# Shaping a nanobody against a Bacillales DUF2513 protein

The target was a DUF2513 domain-containing protein from Bacillales.

Target sequence: MKLNHEVVRNVLLTVEEHIGDRQKVDVNDLAKFPLLEKYEIQDIKYTVRKLKEARFLNVLITGTKDMEWIEIESLTYQGHEFLDNIRESGIWSETKGLASKVGSASLTILSEVAASIVKAKLGLS

Starting nanobody: QLQLVESGGGLVQAGGSMRLSCAASRNIYNMVVGWHRQAPGKQRELVAKIFGDRIDYADSVKGRFTISRDNTKNTVYLQMNSLKVEDTAVYYCAAYDEDEGVTYWGQGTQVTVSS

Predicted complex (target, then binder):
Amino acid sequence: MKLNHEVVRNVLLTVEEHIGDRQKVDVNDLAKFPLLEKYEIQDIKYTVRKLKEARFLNVLITGTKDMEWIEIESLTYQGHEFLDNIRESGIWSETKGLASKVGSASLTILSEVAASIVKAKLGLS
Amino acid sequence: QLQLVESGGGLVQAGGSMRLSCAASRNIYNMVVGWHRQAPGKQRELVAKIFGDRIDYADSVKGRFTISRDNTKNTVYLQMNSLKVEDTAVYYCAAYDEDEGVTYWGQGTQVTVSS
């Protein structure tokens, strides 16, 4: 299953806006928010799992397969940093453009590219 | 080394009610328990699941079916109301043990809804 980069950004934005500290939201309820309602639940679940694996998102998974709950808690520190770098639409568009040239779908590469663009605009590298 | 035995299935007219029971051979308190069903020619599908206070239902049964459990009897129930012909299936109880990484299945009980 391919990682959809728009879903990545929209999950991070939705979690930041709608999930408070020490609160949690079931993935099926997360999927109903405006930025996510047009995507298939399978894409949202896959994205949430990858964000957990990459340590950008705190997620509690109980059970297995169709007998499971996926509950989203909060952005990690690294998740906040990534989102801050891609919040602006111009930086996000440039990040996606550069990531697509190398054929990368890796969250690690996407995050590093976004950080590099921000540093370049600030004159840091 | 977990036995699950379903009971309570049978023939019922559409609009009727039926209660299924899943009796476990030992404590299943810390397990995710689910009712699944398999209609003829279809894949097995989750109907309802329970873990602690958490309960979820398939969209097709919401408002009609209720899962509950009695920890003193190691038993999980499925109350089925407003039954439809499309609810006709073999119903299976499953319990997932996270510590073992194993899902245990019962043998199934037939539910037949006649029009």
């Amino acid at each position: 299953m391919k990682l959809n980069h728009e879903v990545v950004r929209n999950v991070l934005l939705t979690v930041e806006e709608h999930i408070g500290d020490r609160q949690k939201v079931d993935v099926n309820d997360l999927a109903k928010f405006p930025l996510l309602e047009k995507y298939e639940i399978q894409d949202i679940k896959y994205t949430v799992r990858k964000l957990k694996e990459a340590r950008f998102l705190n997620v509690l998974i109980t059970g297995t397969k169709d007998m499971e709950w996926i509950e989203i808690e909060s952005l990690t520190y690294q998740g906040h940093e990534f989102l801050d770098n891609i919040r602006e639409s111009g930086i996000w568009s440039e990040t996606k453009g550069l990531a697509s040239k190398v054929g990368s779908a890796s969250l690690t590469i996407l995050s590093e590219v976004a950080a590099s663009i921000v540093k370049a605009k600030l004159g840091l590298s | 080394q977990l036995q699950l035995v379903e009971s309570g299935g049978g023939l019922v007219q559409a609009g009727g009610s039926m209660r299924l029971s899943c009796a476990a051979s030992r404590n299943i308190y810390n397990m995710v328990v689910g009712w699944h069903r398999q209609a003829p020619g279809k894949q097995r599908e989750l109907v309802a699941k329970i873990f602690g206070d958490r309960i979820d239902y398939a969209d097709s049964v919401k408002g009609r079916f209720t899962i509950s459990r009695d920890n003193t009897k190691n038993t999980v129930y499925l109350q089925m109301n407003s039954l439809k012909v499309e609810d006709t299936a073999v119903y299976y109880c499953a319990a997932y043990d996270e510590d073992e990484g194993v899902t245990y299945w019962g043998q199934g009980t037939q539910v037949t809804v006649s029009s």

All structures and outcomes here were computed, with each verdict resting on the score of a predicted interface and none on a laboratory measurement.

## The contacts around the target's Trp69

The first variant, p.Val32Leu/p.Arg54Gly/p.Asp56Tyr/p.Glu98Ser (numbered sequentially, without an antibody scheme), ranked better than the starting nanobody. In CDR2, Asp56 had hydrogen-bonded to the target's Trp69 but sat close to its Asp26, putting two negative charges together. Tyr56 replaced that acid with a neutral ring that lay against target Asp26, Asn28 and Trp69, and the binder's Lys49 gained a salt bridge to Asp26. In CDR1, the longer Leu32 kept valine's contacts with target Met67 and Trp69 and also reached Glu68.

There were losses too. Gly54 gave up arginine's salt bridge to target Glu71 and hydrogen bond to Thr62, Ser98 in CDR3 dropped a hydrogen bond to the backbone of target Gly63, and framework residues His36 and Leu46 let go of target Asp66. Less repulsion and better packing plausibly outweighed these, though no single change could be credited. This variant became the parent, the design on which further changes were made.

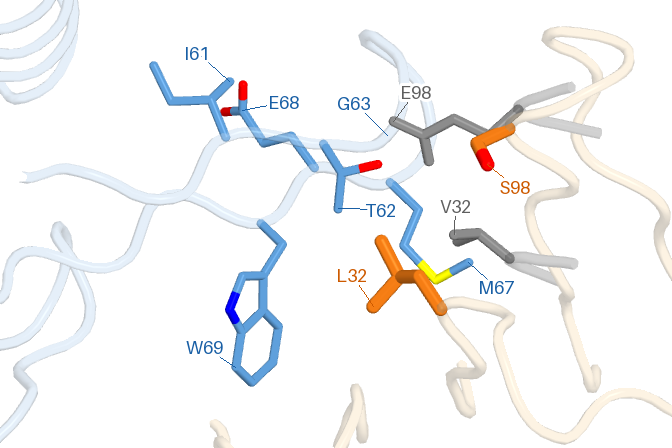
Close-up of p.Val32Leu/p.Glu98Ser, with old side chains in gray, new ones in orange and target residues, including Thr62, Gly63, Met67 and Trp69, in blue. In every panel, a dashed line is a polar contact in that particular model; the discussion ignores those that don't recur across predictions.

Predicted affinity was higher with p.Phe51Leu/p.Ile55Ala/p.Val102Ser. In CDR2, Phe51 had spanned the target's Leu60, Thr62 and Trp69, whereas Leu51 met only Trp69. Binder residue 55 grazed that tryptophan before and after, and residue 102 in CDR3 had no lasting contact in either form. Target Met67 gained the binder's Leu46 as a packing partner and lost Ala94. Smaller side chains may have let the surfaces settle differently, but the contacts did not clearly explain the gain. All three changes were carried forward.

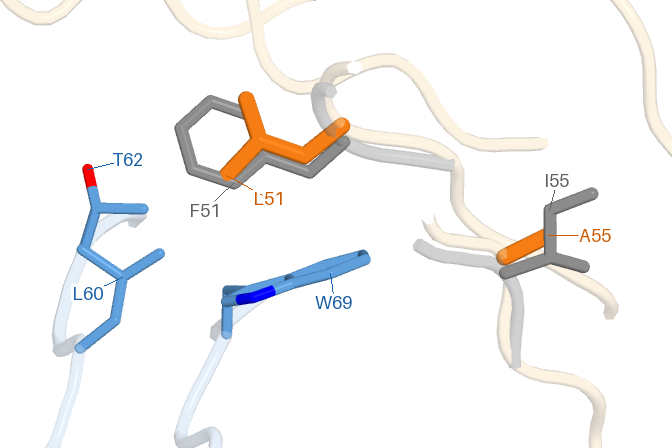
The changes p.Phe51Leu/p.Ile55Ala beside target Leu60, Thr62 and Trp69.

The variant p.Gly34Ile/p.Ile50Leu/p.Tyr56Val/p.Tyr96Phe was far inferior by the score and could not be placed reliably on the target. In the parent, Tyr56 now hydrogen-bonded to target Glu71 while covering Asp26 and Trp69, and valine has neither the reach nor the hydroxyl for that job. The other changes added bulk at Gly34 near target Met67, reshaped Ile50 at the edge of target Trp69, and took the hydroxyl from Tyr96, which had rested on target Gly63 and Thr64. Any could have contributed, and none was kept.

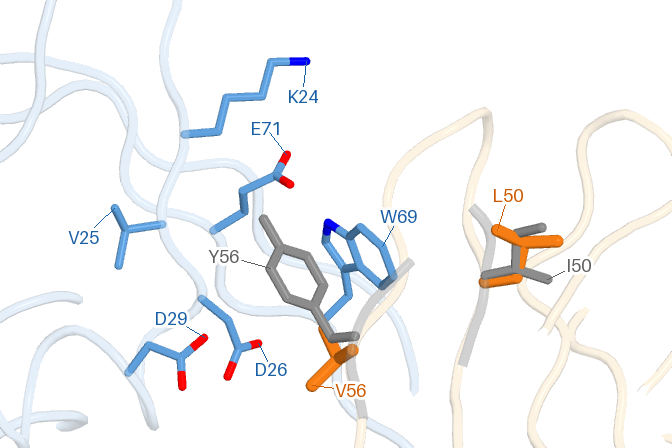
The changes p.Tyr56Val/p.Ile50Leu laid onto the parent's pose, near target Asp26, Trp69 and Glu71.

## The outskirts of CDR1 and CDR3

The combination p.Tyr29Gly/p.Met31Phe/p.Gly101Arg was predicted to be beneficial. None of these binder positions, two in CDR1 and one in CDR3, held a consistent contact with the target before or after, so the contacts offered no explanation. Moving glycines can alter the shapes a loop prefers, and an extra positive charge might suit a largely acidic site, but both ideas are conjecture. This variant became the new parent.

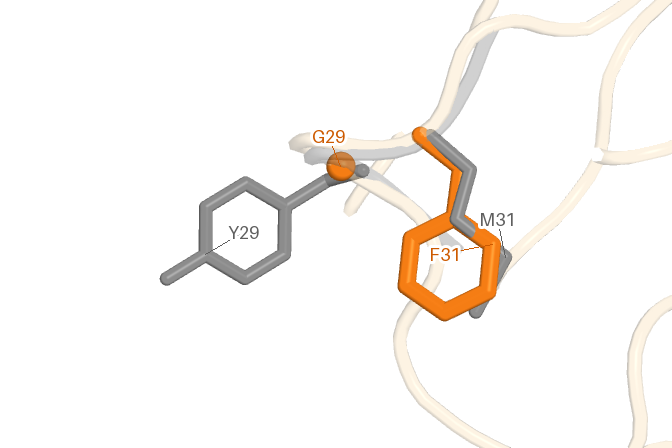
The changes p.Tyr29Gly/p.Met31Phe, with no target residue near enough to be drawn.

## Facing the target's Asp26 and Met67

With p.Lys49Leu/p.Leu51Val/p.Gly54Tyr, all in CDR2, predicted affinity was much lower than the parent's. Lys49 had done three jobs on the target: pairing with Asp26, hydrogen-bonding to the Glu68 backbone and lying against Trp69. Leucine could imitate only the hydrophobic one. Beside the same tryptophan, binder residue 51 became shorter and residue 54 much larger. No dependable binding mode emerged, so the loss of lysine's amine was a likely but unproven cause. The parent stayed.

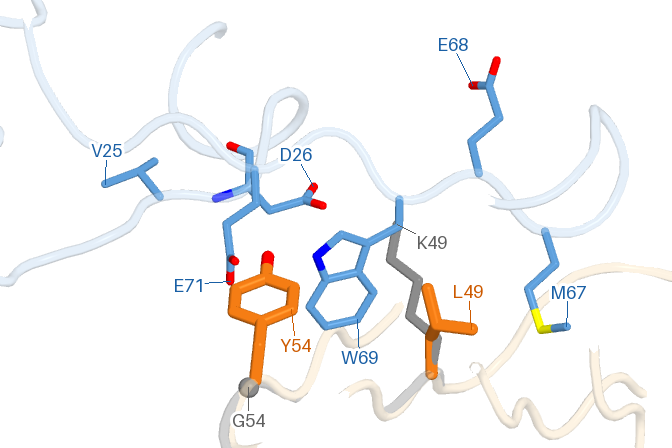
The changes p.Gly54Tyr/p.Lys49Leu on the parent's pose, with target Asp26, Glu68, Trp69 and Glu71.

Next, p.Leu32Ile/p.Val33Phe/p.Gly34Asp/p.Thr103Ile ranked far worse and was discarded. The parent's Leu32 had nestled against target Met67 and Trp69, with Val33 and Gly34 just brushing Met67 and the CDR3 residue Thr103 skimming target Thr64. An aspartate beside a greasy methionine could be costly to shield from water, and isoleucine branches closer to the backbone than leucine, which might spoil the fit. The predicted complex was too uncertain to check either idea.

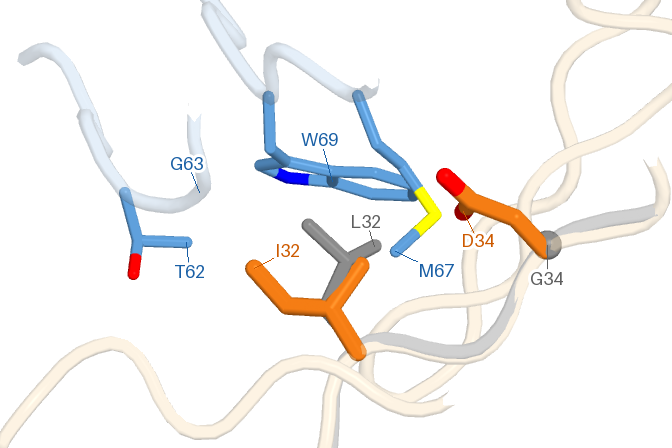
The changes p.Leu32Ile/p.Gly34Asp on the parent's pose, near target Thr62, Gly63, Met67 and Trp69.

The CDR2 variant p.Lys49Ser/p.Leu51Thr/p.Gly54Arg/p.Tyr56Leu was expected to reduce affinity sharply. The nanobody docked differently: Ser49 only grazed target Met67, Leu56 leaned on that methionine, and Thr51 and Arg54 found no stable partner. The links from binder Lys49 and Tyr56 to target Asp26, Trp69 and Glu71 were gone. Restoring the original arginine at 54 did not restore its salt bridge, a reminder that a contact depends on the residues around it. These changes were dropped.

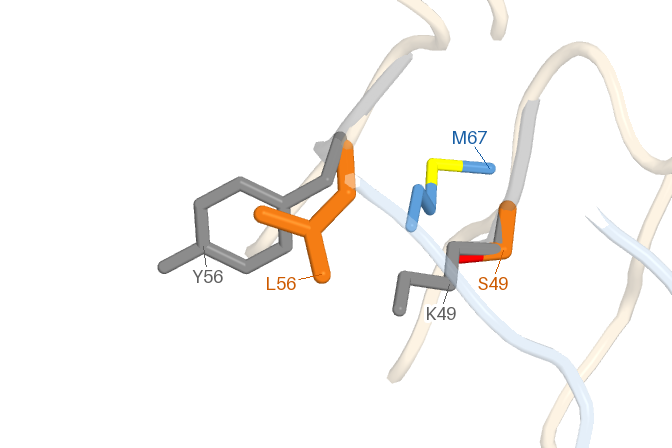
The changes p.Tyr56Leu/p.Lys49Ser beside target Met67, with the parent laid onto the variant's pose.

The score placed p.Leu32Phe/p.Gly54Leu/p.Tyr56Asn far below the parent, which was retained. Tyr56 had stretched across target Val25, Asp26, Trp69 and Glu71. Asparagine can form hydrogen bonds but offers much less surface, while the larger residues at binder positions 32 and 54 may have crowded the tryptophan. The variant had no trustworthy placement from which to read new contacts.

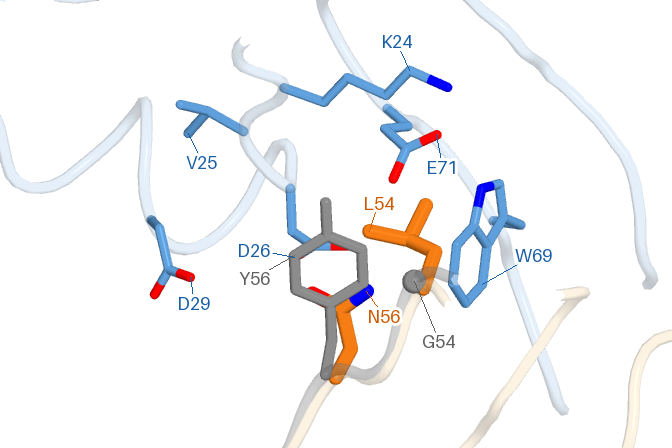
The changes p.Tyr56Asn/p.Gly54Leu on the parent's pose, among target Val25, Asp26, Trp69 and Glu71.

## From the target's Thr62 to Glu71

The changes p.Leu32Ile/p.Ile50Trp/p.Ser98Tyr were predicted to be strongly deleterious and were not kept. The binder's Lys49 and Tyr56 were both intact, yet the complex became ill defined, so that pair alone was not enough. In the parent, Ile50 had made only glancing contact with target Trp69, as had Ser98 with target Thr62. Light contact need not mean room for an aromatic ring, although reshaping Leu32 against target Met67 and Trp69 could equally have been responsible.

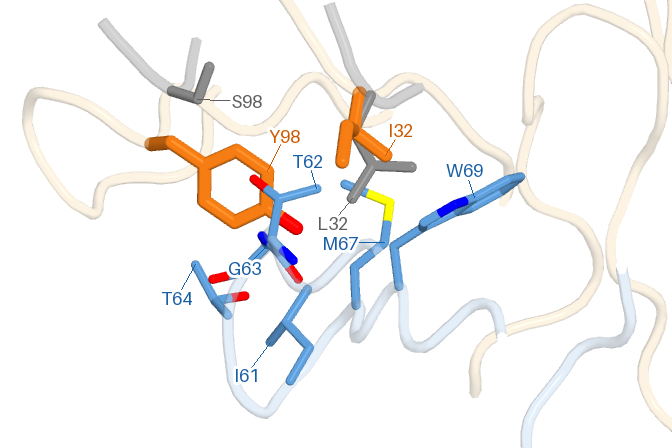
The changes p.Leu32Ile/p.Ser98Tyr on the parent's pose, with target Thr62, Gly63, Met67 and Trp69.

The variant p.Lys49Tyr/p.Ile50Tyr/p.Ala55Leu/p.Ala94Phe ranked much worse, leaving the parent in place. Every change added bulk near target Trp69 or, for Ala94 in CDR3, near target Met67. Tyrosine at binder position 49 also lacked the charge to pair with target Asp26. Crowding and the missing salt bridge were both plausible reasons why no convincing arrangement was found.

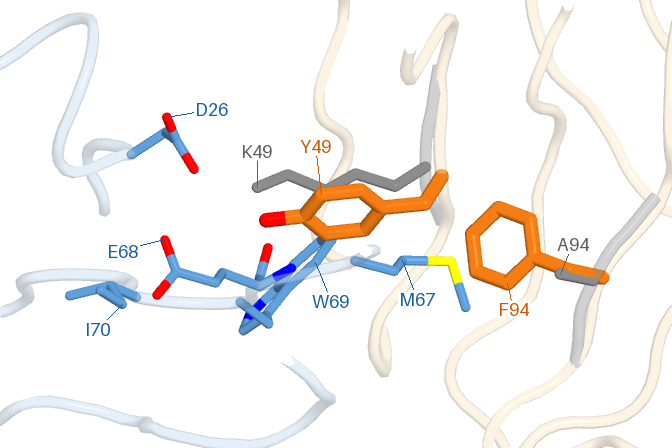
The changes p.Lys49Tyr/p.Ala94Phe on the parent's pose, beside target Asp26, Met67, Glu68 and Trp69.

For p.Gly34Pro/p.Tyr56Phe/p.Ser98Thr, predicted affinity was far lower. Phe56 preserved the binder's ring but lacked the hydroxyl for the hydrogen bond to target Glu71. That did not isolate the hydroxyl's value, because proline at 34, near target Met67, replaced the most flexible backbone with the most restricted one, and Thr98 added a methyl group near target Thr62. The docking was unresolved and the variant was set aside.

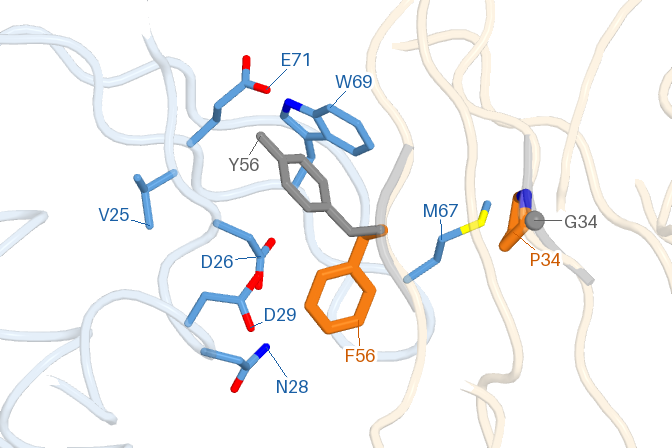
The changes p.Tyr56Phe/p.Gly34Pro on the parent's pose, near target Asp26, Met67, Trp69 and Glu71.

By the score, p.Lys49Ile/p.Leu51Tyr/p.Ala94Phe/p.Tyr96Thr was greatly inferior, and it was not pursued. Isoleucine could supply neither of Lys49's polar links to target Asp26 and Glu68. In CDR3, threonine removed the ring that had lain on target Gly63 and Thr64, where glycine's lack of a side chain can let a flat group approach the backbone. Binder positions 51 and 94 also grew. With no reliable structure, these possible costs could not be separated.

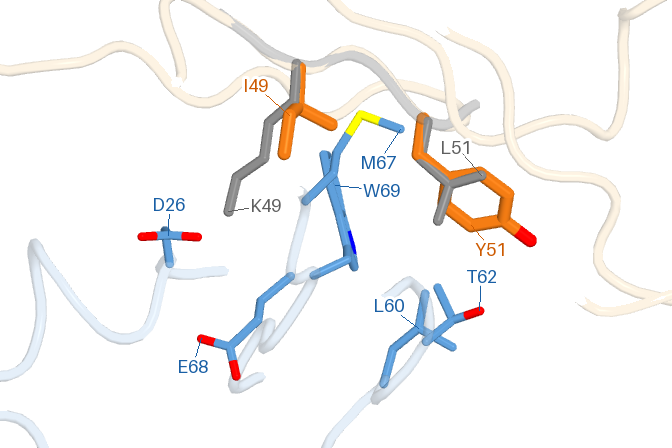
The changes p.Leu51Tyr/p.Lys49Ile on the parent's pose, with target Asp26, Leu60, Thr62, Glu68 and Trp69.

A large reduction in affinity was expected from p.Leu32Phe/p.Tyr56Phe/p.Ser98Tyr. Binder residue 56 again lost its hydroxyl for target Glu71, this time with Gly34 untouched, and again the nanobody found no clear seat. The repeat was consistent with a useful hydrogen bond, but new rings at binder position 32, against target Met67 and Trp69, and at 98, near target Thr62, offered another explanation. The parent was unchanged.

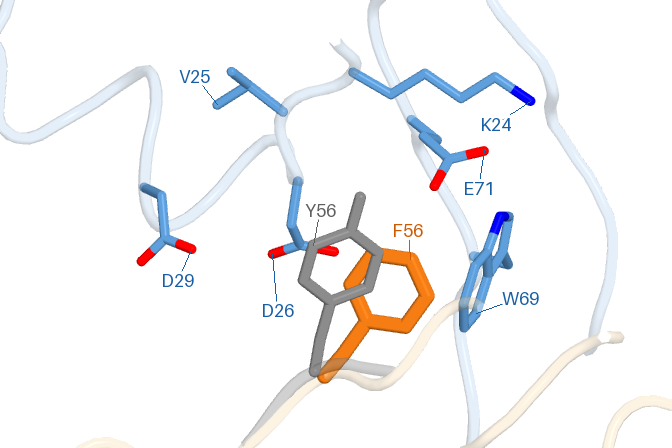
The change p.Tyr56Phe on the parent's pose, among target Val25, Asp26, Trp69 and Glu71.

## CDR2 and its CDR1 neighbors

The set p.Gly34His/p.Lys49Met/p.Tyr56Lys ranked far worse and was rejected. Methionine resembles lysine in length but cannot form a salt bridge with target Asp26. Lysine at binder position 56 offered a positive charge near target Asp26 and Glu71 at the price of the ring, and His34 added bulk by target Met67. The complex was not predicted with confidence, which suggested that a positive charge elsewhere in CDR2 could not make up for these disturbances.

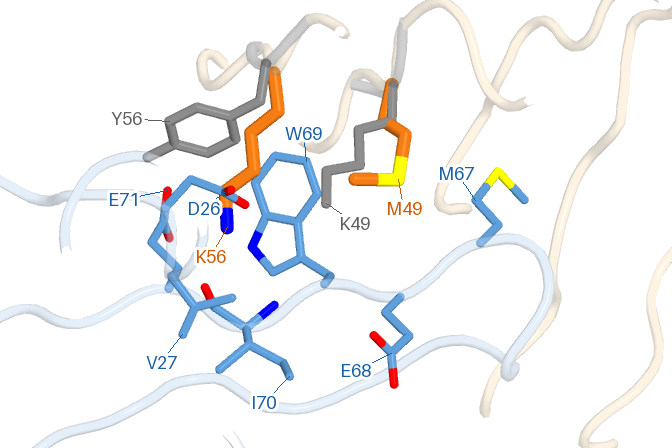
The changes p.Tyr56Lys/p.Lys49Met on the parent's pose, beside target Asp26, Glu68, Trp69 and Glu71.

The variant p.Leu51Glu/p.Gly54Asn/p.Tyr56Glu/p.Thr103Ser was predicted to be highly deleterious. The binder shifted to another position, where Glu51 formed a salt bridge with target Lys24, Glu56 just reached that lysine, Asn54 had no regular partner and Ser103 hydrogen-bonded to target Thr62. These new bonds apparently did not repay the lost packing of Leu51 and Tyr56 on target Trp69. Repulsion from target Asp26 and Glu71 may also have disfavored the earlier position. None of the changes was adopted.

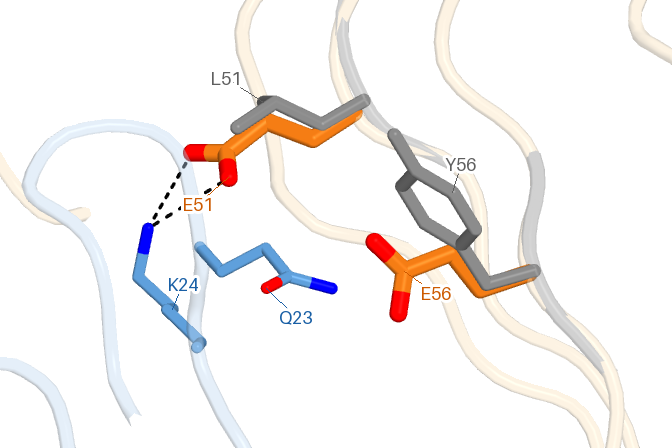
The changes p.Tyr56Glu/p.Leu51Glu near target Gln23 and Lys24, with the parent laid onto the variant's pose.

Predicted affinity was also much lower for p.Val33His/p.Lys49His/p.Gly54Val, so the parent stood. Histidine is shorter than lysine and mostly uncharged at neutral pH, probably making it a poor partner for target Asp26. Binder Val33 and Gly54, on the fringes of target Met67 and Trp69 respectively, were replaced by larger residues. The modelled placement was too doubtful to show what any of them did.

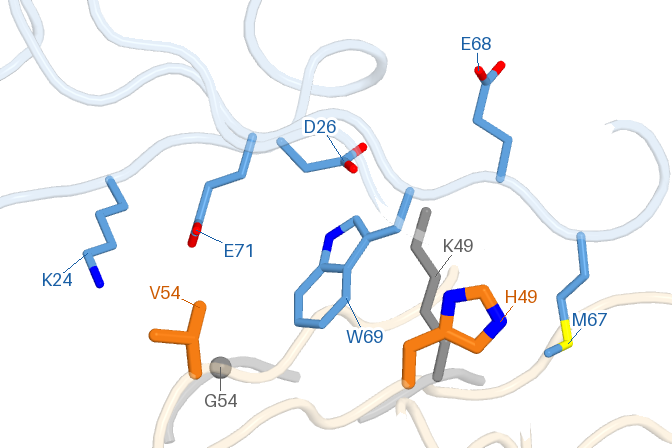
The changes p.Lys49His/p.Gly54Val with target Asp26, Met67, Glu68, Trp69 and Glu71.

The combination p.Leu32Phe/p.Leu51Phe/p.Gly54Asn/p.Ala55Tyr was far inferior by the score and was not carried forward. All four changes enlarged binder residues that had pressed against or bordered target Trp69, and no credible complex resulted. Phe51 had been accommodated in the starting design and the first variant, so it seemed unlikely to be the sole cause. Combined crowding was a more plausible reading.

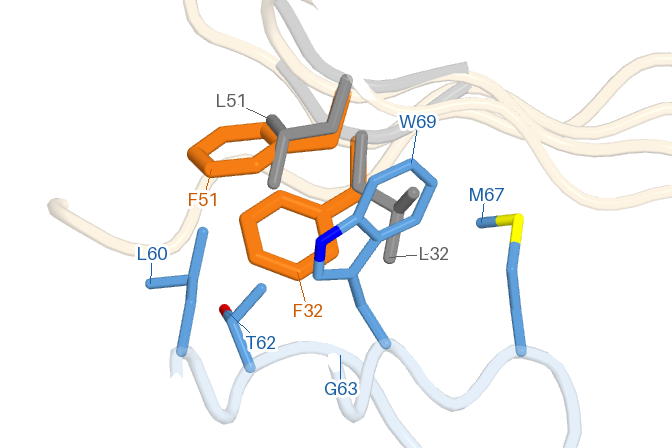
The changes p.Leu32Phe/p.Leu51Phe on the parent's pose, near target Leu60, Thr62, Met67 and Trp69.

## The interface as a whole

The best design was the fourth variant, which ranked far better than the start. It carried p.Tyr29Gly/p.Met31Phe/p.Val32Leu in CDR1, p.Phe51Leu/p.Arg54Gly/p.Ile55Ala/p.Asp56Tyr in CDR2 and p.Glu98Ser/p.Gly101Arg/p.Val102Ser in CDR3.

Final nanobody: QLQLVESGGGLVQAGGSMRLSCAASRNIGNFLVGWHRQAPGKQRELVAKILGDGAYYADSVKGRFTISRDNTKNTVYLQMNSLKVEDTAVYYCAAYDSDERSTYWGQGTQVTVSS

Its interface was predicted with moderate confidence. Beyond the CDRs, the binder's Asp59 and Lys62 formed salt bridges with target Lys32 and Asp29 respectively, although each also sat near the like-charged member of that pair.

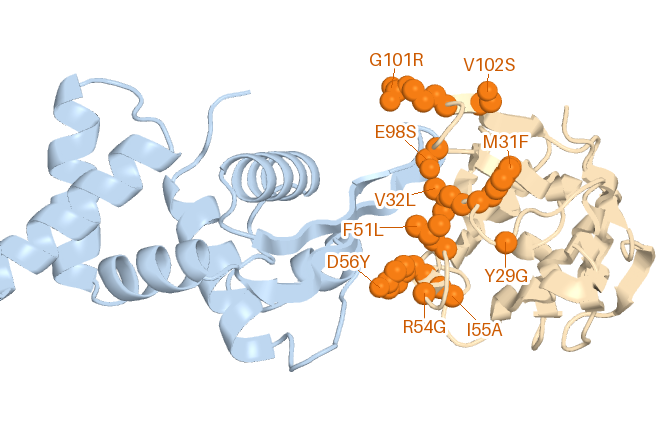
The whole final complex, with the target in pale blue, the binder in pale orange and side chains that differ from the start as orange spheres.

The predictions favored a binder that surrounded the target's Met67 and Trp69 with medium-sized hydrophobic side chains: leucine at 32 against both, at 46 against the methionine and at 51 against the tryptophan. They also favored residues that combined packing with polar bonds. Lysine at binder position 49 linked target Trp69 to Asp26 and the Glu68 backbone, and tyrosine at 56 covered target Val25, Asp26 and Trp69 while hydrogen-bonding to Glu71. A second tyrosine, at binder position 96, lay on the target's Gly63 and Thr64.

The predictions disfavored every variant that replaced the binder's Lys49, Tyr56 or Leu32, enlarged Gly34 or Gly54, or added acids to CDR2. Because changes always came in groups, these are patterns and not proof about any one residue. Taken together, they favored keeping the lysine and tyrosines, leaving their small neighbors small, and avoiding extra bulk around the target's Trp69 or negative charge near its Asp26 and Glu71.